# Shaping a minibinder for a MazG-like protein

The target is a MazG-like protein from Actinomycetes, possibly a single domain of it.

Target sequence: MTNPLSDARDQALEVRKLYEILEERFNGKTWSMHELQIGFANDVGNIGRLLLAEEGTWNIDGDARAELEHKLSETMWWVFVLADKLNIDITAAYPQTMEKIQAALEETISKTAE

Starting 79-residue minibinder: SNPDQNIRILQGSLDWVQELFEHVKAEGNPKKRAVLVFNAELLRDVTRAYIESGEVNDAQKAKLEKIAQGAQDTLKALQ

A model of the two together, with the target as the first chain:
């Protein structure tokens, strides 16, 4: 049985394997957890730059919308890669976390209703 | 090498943080300030974690220390 979130994770990890072949070939070892975190942090930071560009308050070369689509997709990729390296089943953890957050927010909304 | 590549990435982030800082200093735009603070804090903390990882030699560590300090100096200047 297919699960769209599991399918996306599996595809992301196949792409990671291709990166690892090149990292091994050119640098003799794959990126460490801390080096993966650097890549992730850099891409998350670039989302901020691109949001400014989308608003017209920061100039970039190229299409800010297209770059945002790409960077947001890469951010999802980083999450799958980091979770895998940490042995976290993100496909289980994500819905559990969302259920927990939803319940807390619903309670807050109920308690603050007029 | 992996550390040298990662130092180049982190230096690029610092260069951008410092460029954004000049704009925030000149304009006081609150959206740019929020982006700046987020990126400077993230850069400082990720760089410090890499220093503490034990994955870098002394020369690489020295470069990383300067990057982390640059991010911290920017944050201090925003107070």
């Amino acid at each position: 049985m297919t699960n769209p979130l599991s399918d996306a994770r599996d595809q992301a990890l196949e792409v990671r394997k291709l990166y690892e072949i090149l990292e091994e070939r050119f640098n003799g070892k794959t990126w460490s957890m801390h080096e993966l975190q650097i890549g992730f942090a850099n891409d998350v930071g670039n989302i901020g730059r691109l949001l400014l560009a989308e608003e017209g308050t920061w100039n970039i070369d190229g299409d800010a919308r297209a770059e945002l689509e790409h960077k947001l997709s890469e951010t999802m990729w980083w999450v799958f890669v980091l979770a895998d390296k940490l042995n976290i089943d993100i496909t289980a953890a994500y819905p559990q976390t969302m259920e927990k957050i939803q319940a807390a927010l619903e309670e807050t909304i109920s308690k603050t209703a007029e | 090498s992996n550390p040298d590549q990662n130092i180049r990435i982190l230096q690029g982030s610092l260069d951008w943080v410092q460029e954004l800082f000049e704009h925030v200093k000149a304009e006081g735009n609150p959206k740019k300030r929020a982006v700046l603070v987020f990126n400077a804090e993230l850069l400082r903390d990720v760089t410090r974690a890499y220093i503490e990882s034990g994955e870098v030699n002394d020369a690489q560590k020295a470069k990383l220390e300067k990057i982390a300090q640059g991010a911290q100096d920017t944050l201090k200047a925003l107070q």

The largely helical target site runs from Asn27 and Trp31, past Glu35, Ile38 and Asn42, to Trp58 in a loop. The binder's first two helices lie against it.

All structures, and all verdicts on whether binding rises, falls or holds, are computed rather than measured. Each variant is compared with the parent sequence, meaning the best design so far. Replaced residues always belong to the binder, and the residues they contact to the target.

## Trp16 to Leu, Lys32 to Arg

Q: Trp16 rests on target Arg49 and Trp58, and Lys32 on Leu52 and Thr57. Might this variant be expected to bind more poorly?

A: Yes, poorer binding is expected. Leu16 loses Trp58, while Arg32 keeps a hydrogen bond to the Thr57 backbone but packs less. Leucine may be too small to replace the aromatic ring.

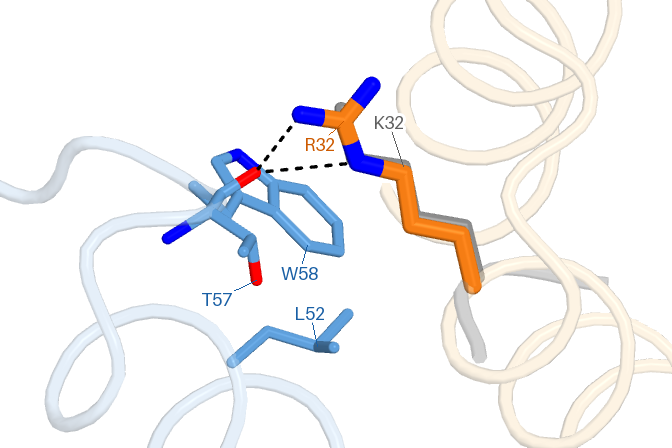
Lys32 to Arg near target Leu52, Thr57 and Trp58, with the old side chain gray, the new orange and target residues blue. Throughout, dashed lines are the polar contacts of just the one model drawn; the text goes by what most predictions agree on, which may be fewer bonds.

## Asn6 to Tyr, Tyr50 to Ala

Q: Both original residues touch target Glu35 and Ile38, and Tyr50 hydrogen-bonds to Glu35. What are these replacements likely to do to binding?

A: Likely diminish it. The variant cannot be placed reliably, so contacts offer no explanation.

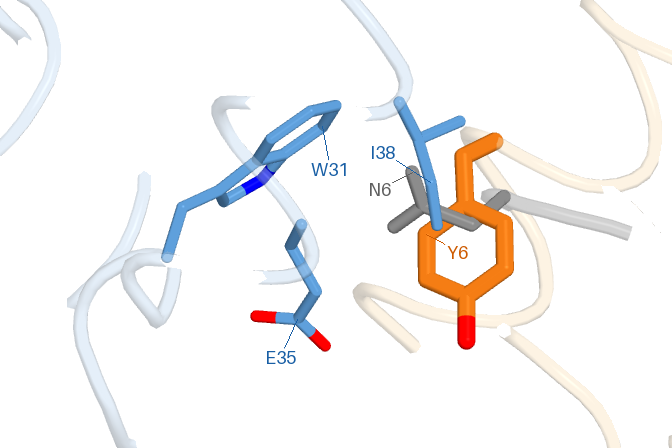
Asn6 to Tyr near target Trp31, Glu35 and Ile38.

## Asn6 to Trp, Glu19 to Val, Val46 to Ala, Glu55 to Asp

Q: Asn6 meets target Glu35 and Ile38, Glu19 meets Trp58, Val46 meets Ile38 and Ala41, and binder Glu55 hydrogen-bonds to Ser32. Do these replacements improve complementarity?

A: No, predicted binding is about unchanged, and the parent sequence stays. Trp6 adds target Trp31 and Gly39, while Ala46 only grazes the surface, so gains and losses may cancel.

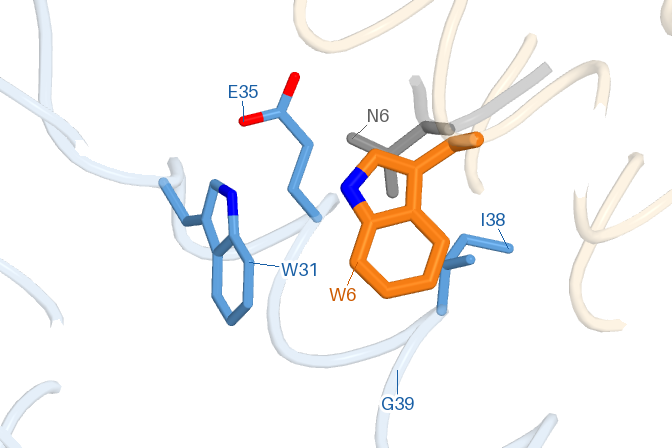
Asn6 to Trp near target Trp31, Glu35, Ile38 and Gly39.

## Ser13 to Trp, Lys63 to Val

Q: Ser13 hydrogen-bonds to target Asn42, while Lys63, in helix 3, has no lasting contact. Might this variant bind more poorly?

A: No; it is predicted to bind far better and becomes the parent sequence. Trp13 lies against target Ala41 and Asn42, and Val63 stays off the interface. Covering the helix with a broad ring plausibly outweighs the lost bond, though neither replacement is tested alone.

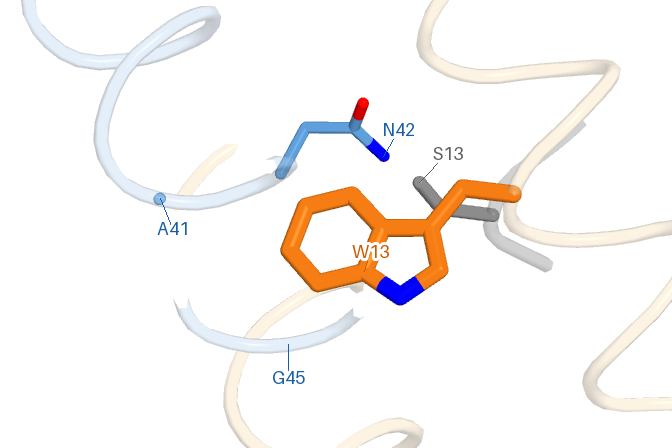
Ser13 to Trp near target Ala41, Asn42 and Gly45.

## Asn2 to Trp, Tyr50 to Val

Q: Asn2 hydrogen-bonds to target Asn27, Trp31, Glu35 and the Thr30 backbone, and Tyr50 to Glu35. What is this pair likely to do to binding?

A: Likely diminish it greatly. Trp2 keeps only the Glu35 bond, and Val50 touches just Ile38. Dismantling this polar network is the probable cost.

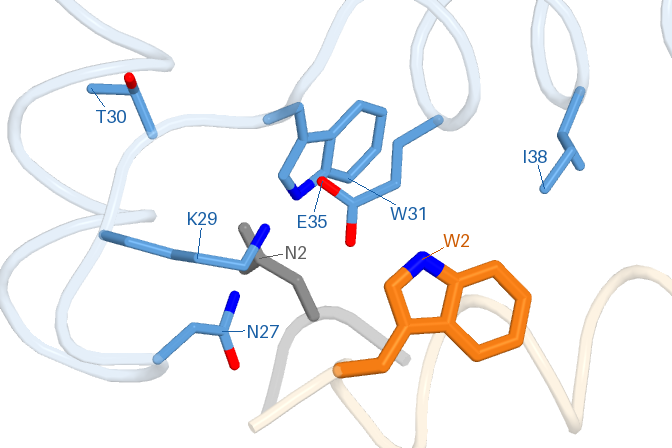
Asn2 to Trp near target Asn27, Thr30, Trp31 and Glu35.

## Asn2 to Leu, His23 to Glu, Val46 to Thr, Tyr50 to Val

Q: Asn2 and Tyr50 form that network, His23 hydrogen-bonds to target Trp58, and Val46 touches Ile38. Does this variant improve the fit?

A: No, modelled binding worsens. All four new residues touch the target, but Leu2, Glu23 and Val50 lose their predecessors' hydrogen bonds, suggesting that packing alone cannot compensate.

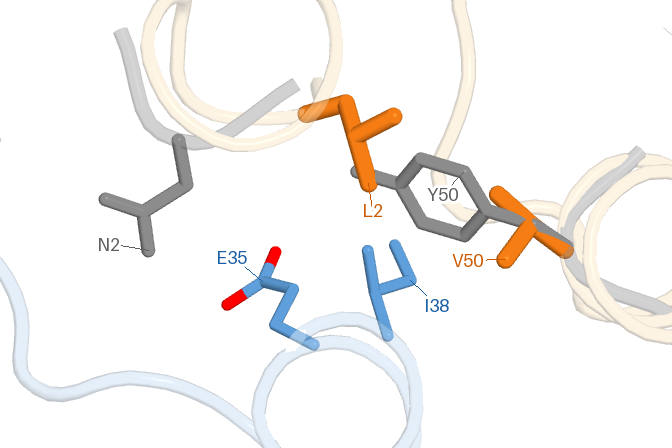
Asn2 to Leu and Tyr50 to Val near target Glu35 and Ile38, with the old binder overlaid on the new pose.

## Asn6 to Leu, Lys66 to Glu

Q: Asn6 sits against target Glu35 and Ile38, while Lys66 has no regular partner. Should poorer binding be expected?

A: No; binding is predicted to improve, and both replacements carry forward. Leu6 also reaches target Trp31, while Glu66 remains unengaged. Added nonpolar packing may help, though a longer-range charge effect is possible.

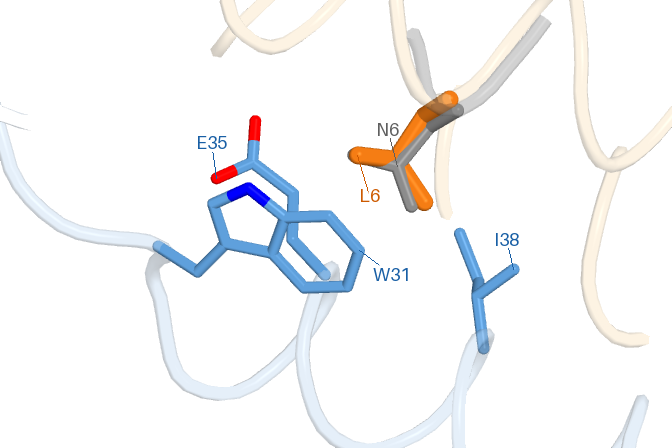
Asn6 to Leu near target Trp31, Glu35 and Ile38.

## Leu20 to Ala, Lys31 to Leu, Lys32 to Ala, Tyr50 to Ser

Q: Leu20 and Lys32 touch target Trp58, Lys31 forms a salt bridge with target Glu55, and Tyr50 bonds to Glu35. What is likely to happen to binding?

A: It likely falls sharply. No dependable arrangement emerges, perhaps because both ends of the interface lose support together.

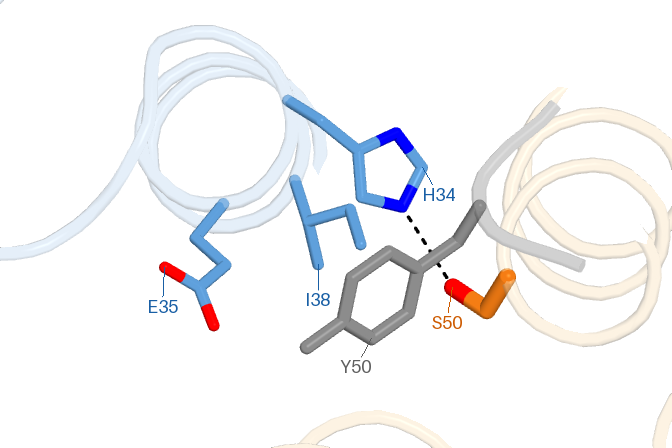
Tyr50 to Ser near target His34, Glu35 and Ile38.

## Ile9 to Val, Phe38 to His

Q: Ile9 contacts target Trp31 and Asn42, and Phe38 covers Val44. Do these replacements improve complementarity?

A: No, predicted binding worsens greatly. Val9 loses Trp31, and His38 makes no lasting contact. Smaller or more polar side chains probably leave these hydrophobic spots uncovered.

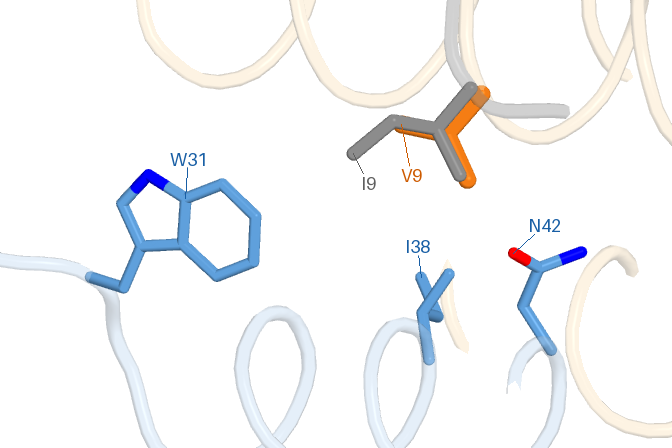
Ile9 to Val near target Trp31, Ile38 and Asn42.

## Trp13 to Asn, Val63 to Lys, Glu66 to Lys, Thr74 to Val

Q: Of these, only Trp13 consistently touches the target, at Ala41 and Asn42. Might this variant bind more poorly?

A: Yes, far poorer binding is expected. Asn13 hydrogen-bonds to Asn42, as serine does, but lacks the ring's coverage. This points again to Trp13, although the helix 3 replacements may contribute.

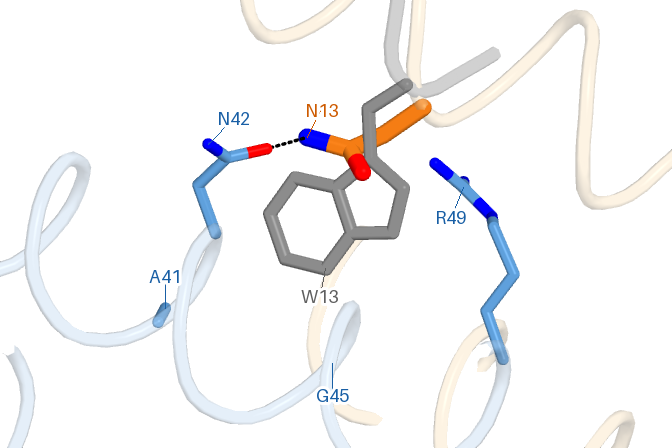
Trp13 to Asn near target Ala41, Asn42, Gly45 and Arg49.

## Leu20 to Ala, Phe38 to Tyr, Val46 to Leu, Glu55 to Trp

Q: The original residues meet target Trp58, Val44, Ile38 and Ser32, respectively. What is this set likely to do to binding?

A: Likely diminish it severely. The binder's placement is too uncertain to reveal a cause.

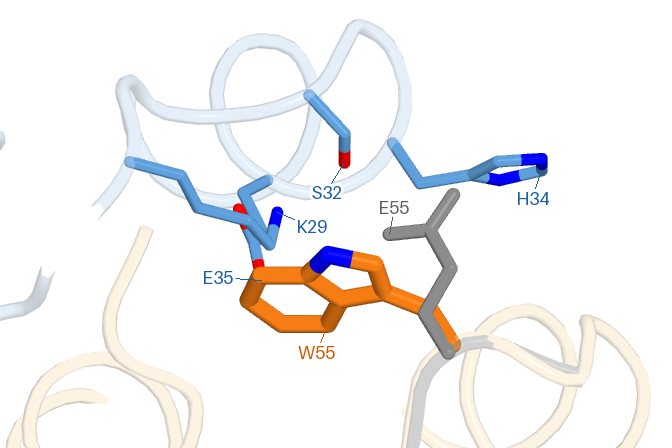
Binder Glu55 to Trp near target Ser32, His34 and Glu35, with the variant overlaid on the earlier pose.

## Leu6 to Trp, Asn39 to Gln

Q: Leu6 nestles against target Trp31, Glu35 and Ile38, and Asn39 hydrogen-bonds to the Gly45 backbone. Do larger residues improve the fit?

A: No, computed binding is far worse. Gln39 keeps the bond and Trp6 adds target Gly39, but binder Ser1, Asn2 and Gln5 lose hydrogen bonds. The bulky ring may displace the start of helix 1.

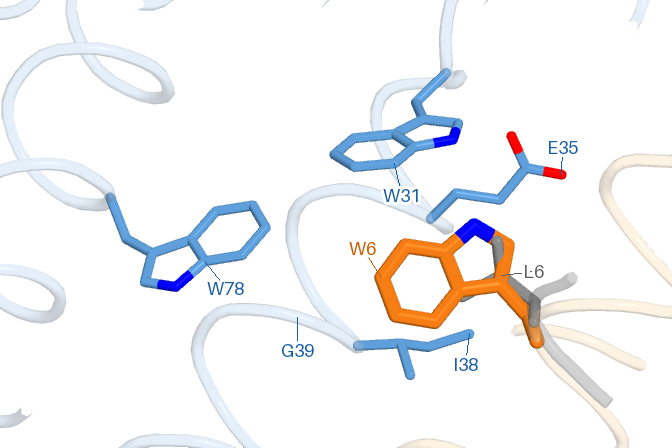
Leu6 to Trp near target Trp31, Glu35, Ile38 and Gly39.

## Pro3 to Ala, Leu6 to Met, Glu27 to Asp, Val37 to Thr

Q: Pro3 brushes target Glu35, and Leu6 meets Trp31, Glu35 and Ile38; Glu27 and Val37 lack regular partners. Might binding suffer?

A: No; better binding is expected, and this becomes the parent sequence. Ala3 and Met6 keep the same partners, while binder Tyr50 gains target His34 and some other contacts lapse. These shifts do not clearly explain the improvement.

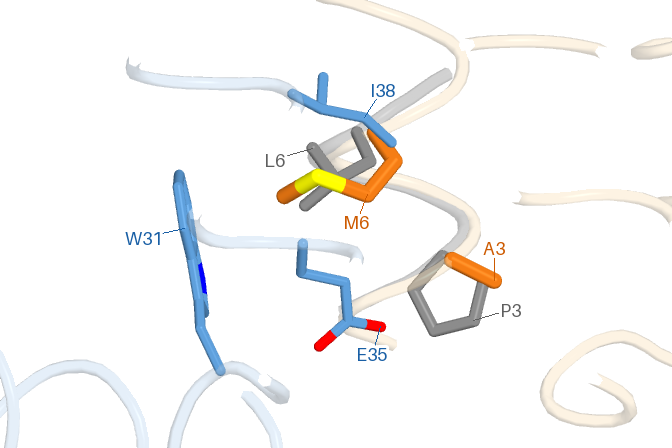
Leu6 to Met and Pro3 to Ala near target Trp31, Glu35 and Ile38.

## Ile9 to Thr, Ala49 to Lys

Q: Ile9 touches target Trp31 and Asn42, and Ala49 skims His34. What are these replacements likely to do to binding?

A: Likely nothing much, and neither is kept. Thr9 loses Trp31, but the longer Lys49 settles against His34, possibly compensating.

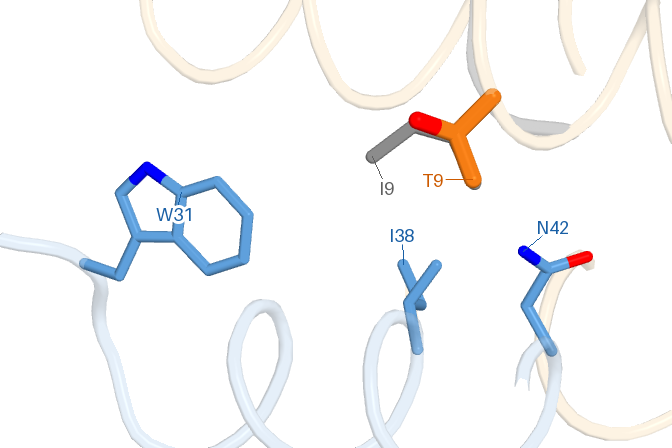
Ile9 to Thr near target Trp31, Ile38 and Asn42.

## Ala3 to Pro, Met6 to Gln

Q: Ala3 grazes target Glu35, and Met6 contacts Trp31, Glu35 and Ile38. Does this pair improve complementarity?

A: No, predicted binding is similar, and the parent sequence stands. Both positions keep their partners. Glutamine resembles methionine in length and flexibility, so shape may matter more here than polarity.

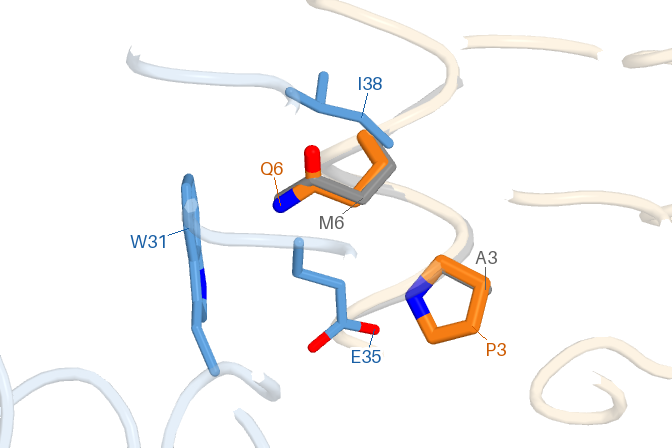
Met6 to Gln and Ala3 to Pro near target Trp31, Glu35 and Ile38.

## Ile9 to Leu, Trp13 to Gln, Trp16 to Thr, Leu20 to Met

Q: Ile9 meets target Trp31 and Asn42, Trp13 covers Ala41 and Asn42, Trp16 spans Gly45, Asn46, Arg49 and Trp58, and Leu20 touches Leu52 and Trp58. Might this variant bind more poorly?

A: Yes, poorer binding is expected. Thr16 loses steady contact. Gln13 hydrogen-bonds to target Asn46 and binder Glu19 gains a salt bridge to Arg49, but these apparently cannot replace the aromatic packing.

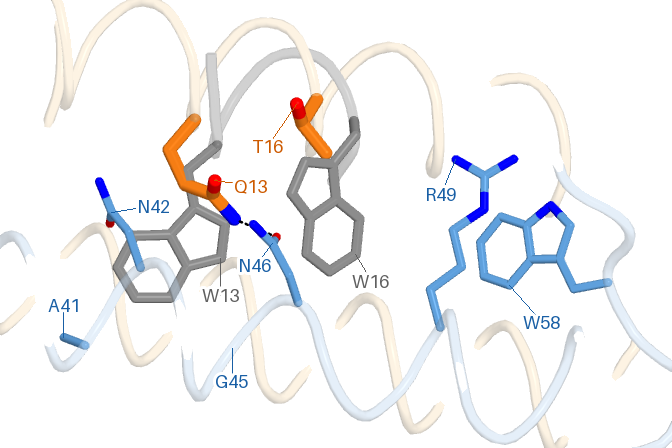
Trp16 to Thr and Trp13 to Gln near target Asn42, Asn46, Arg49 and Trp58.

## The resulting design

The best design is predicted to bind far better than the start, with a confidently modelled interface. It carries Pro3 to Ala, Asn6 to Met, Ser13 to Trp, Glu27 to Asp, Val37 to Thr, Lys63 to Val and Lys66 to Glu.

Final sequence: SNADQMIRILQGWLDWVQELFEHVKADGNPKKRAVLTFNAELLRDVTRAYIESGEVNDAQKAVLEEIAQGAQDTLKALQ

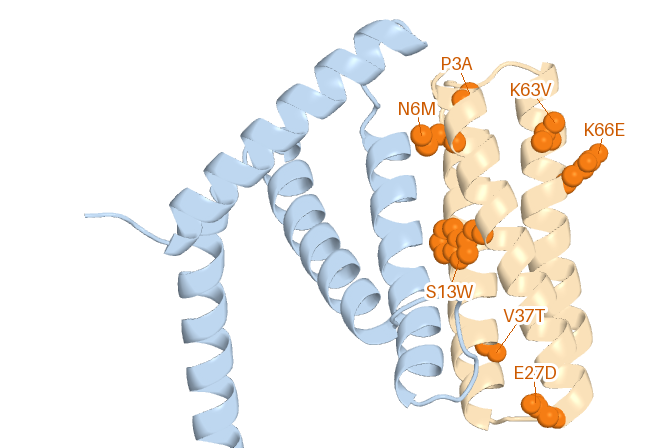
The final complex, with the target pale blue, the binder pale orange and side chains differing from the start as orange spheres.

## What this target wants

The predictions favor broad aromatic rings at binder positions 13 and 16, covering the target from Ala41 toward Trp58, supported by hydrophobic Ile9, Leu20 and Phe38. Position 6 suits a medium-sized side chain, such as methionine, glutamine or leucine, that reaches target Trp31. Binder Asn2 and Tyr50 supply the favored hydrogen bonds around target Glu35.

The predictions argue against shrinking either tryptophan, trimming Leu20 or Tyr50, or making position 2 hydrophobic, and show no benefit from an aromatic residue at position 6. Because replacements always come in groups, each single-position preference remains an inference.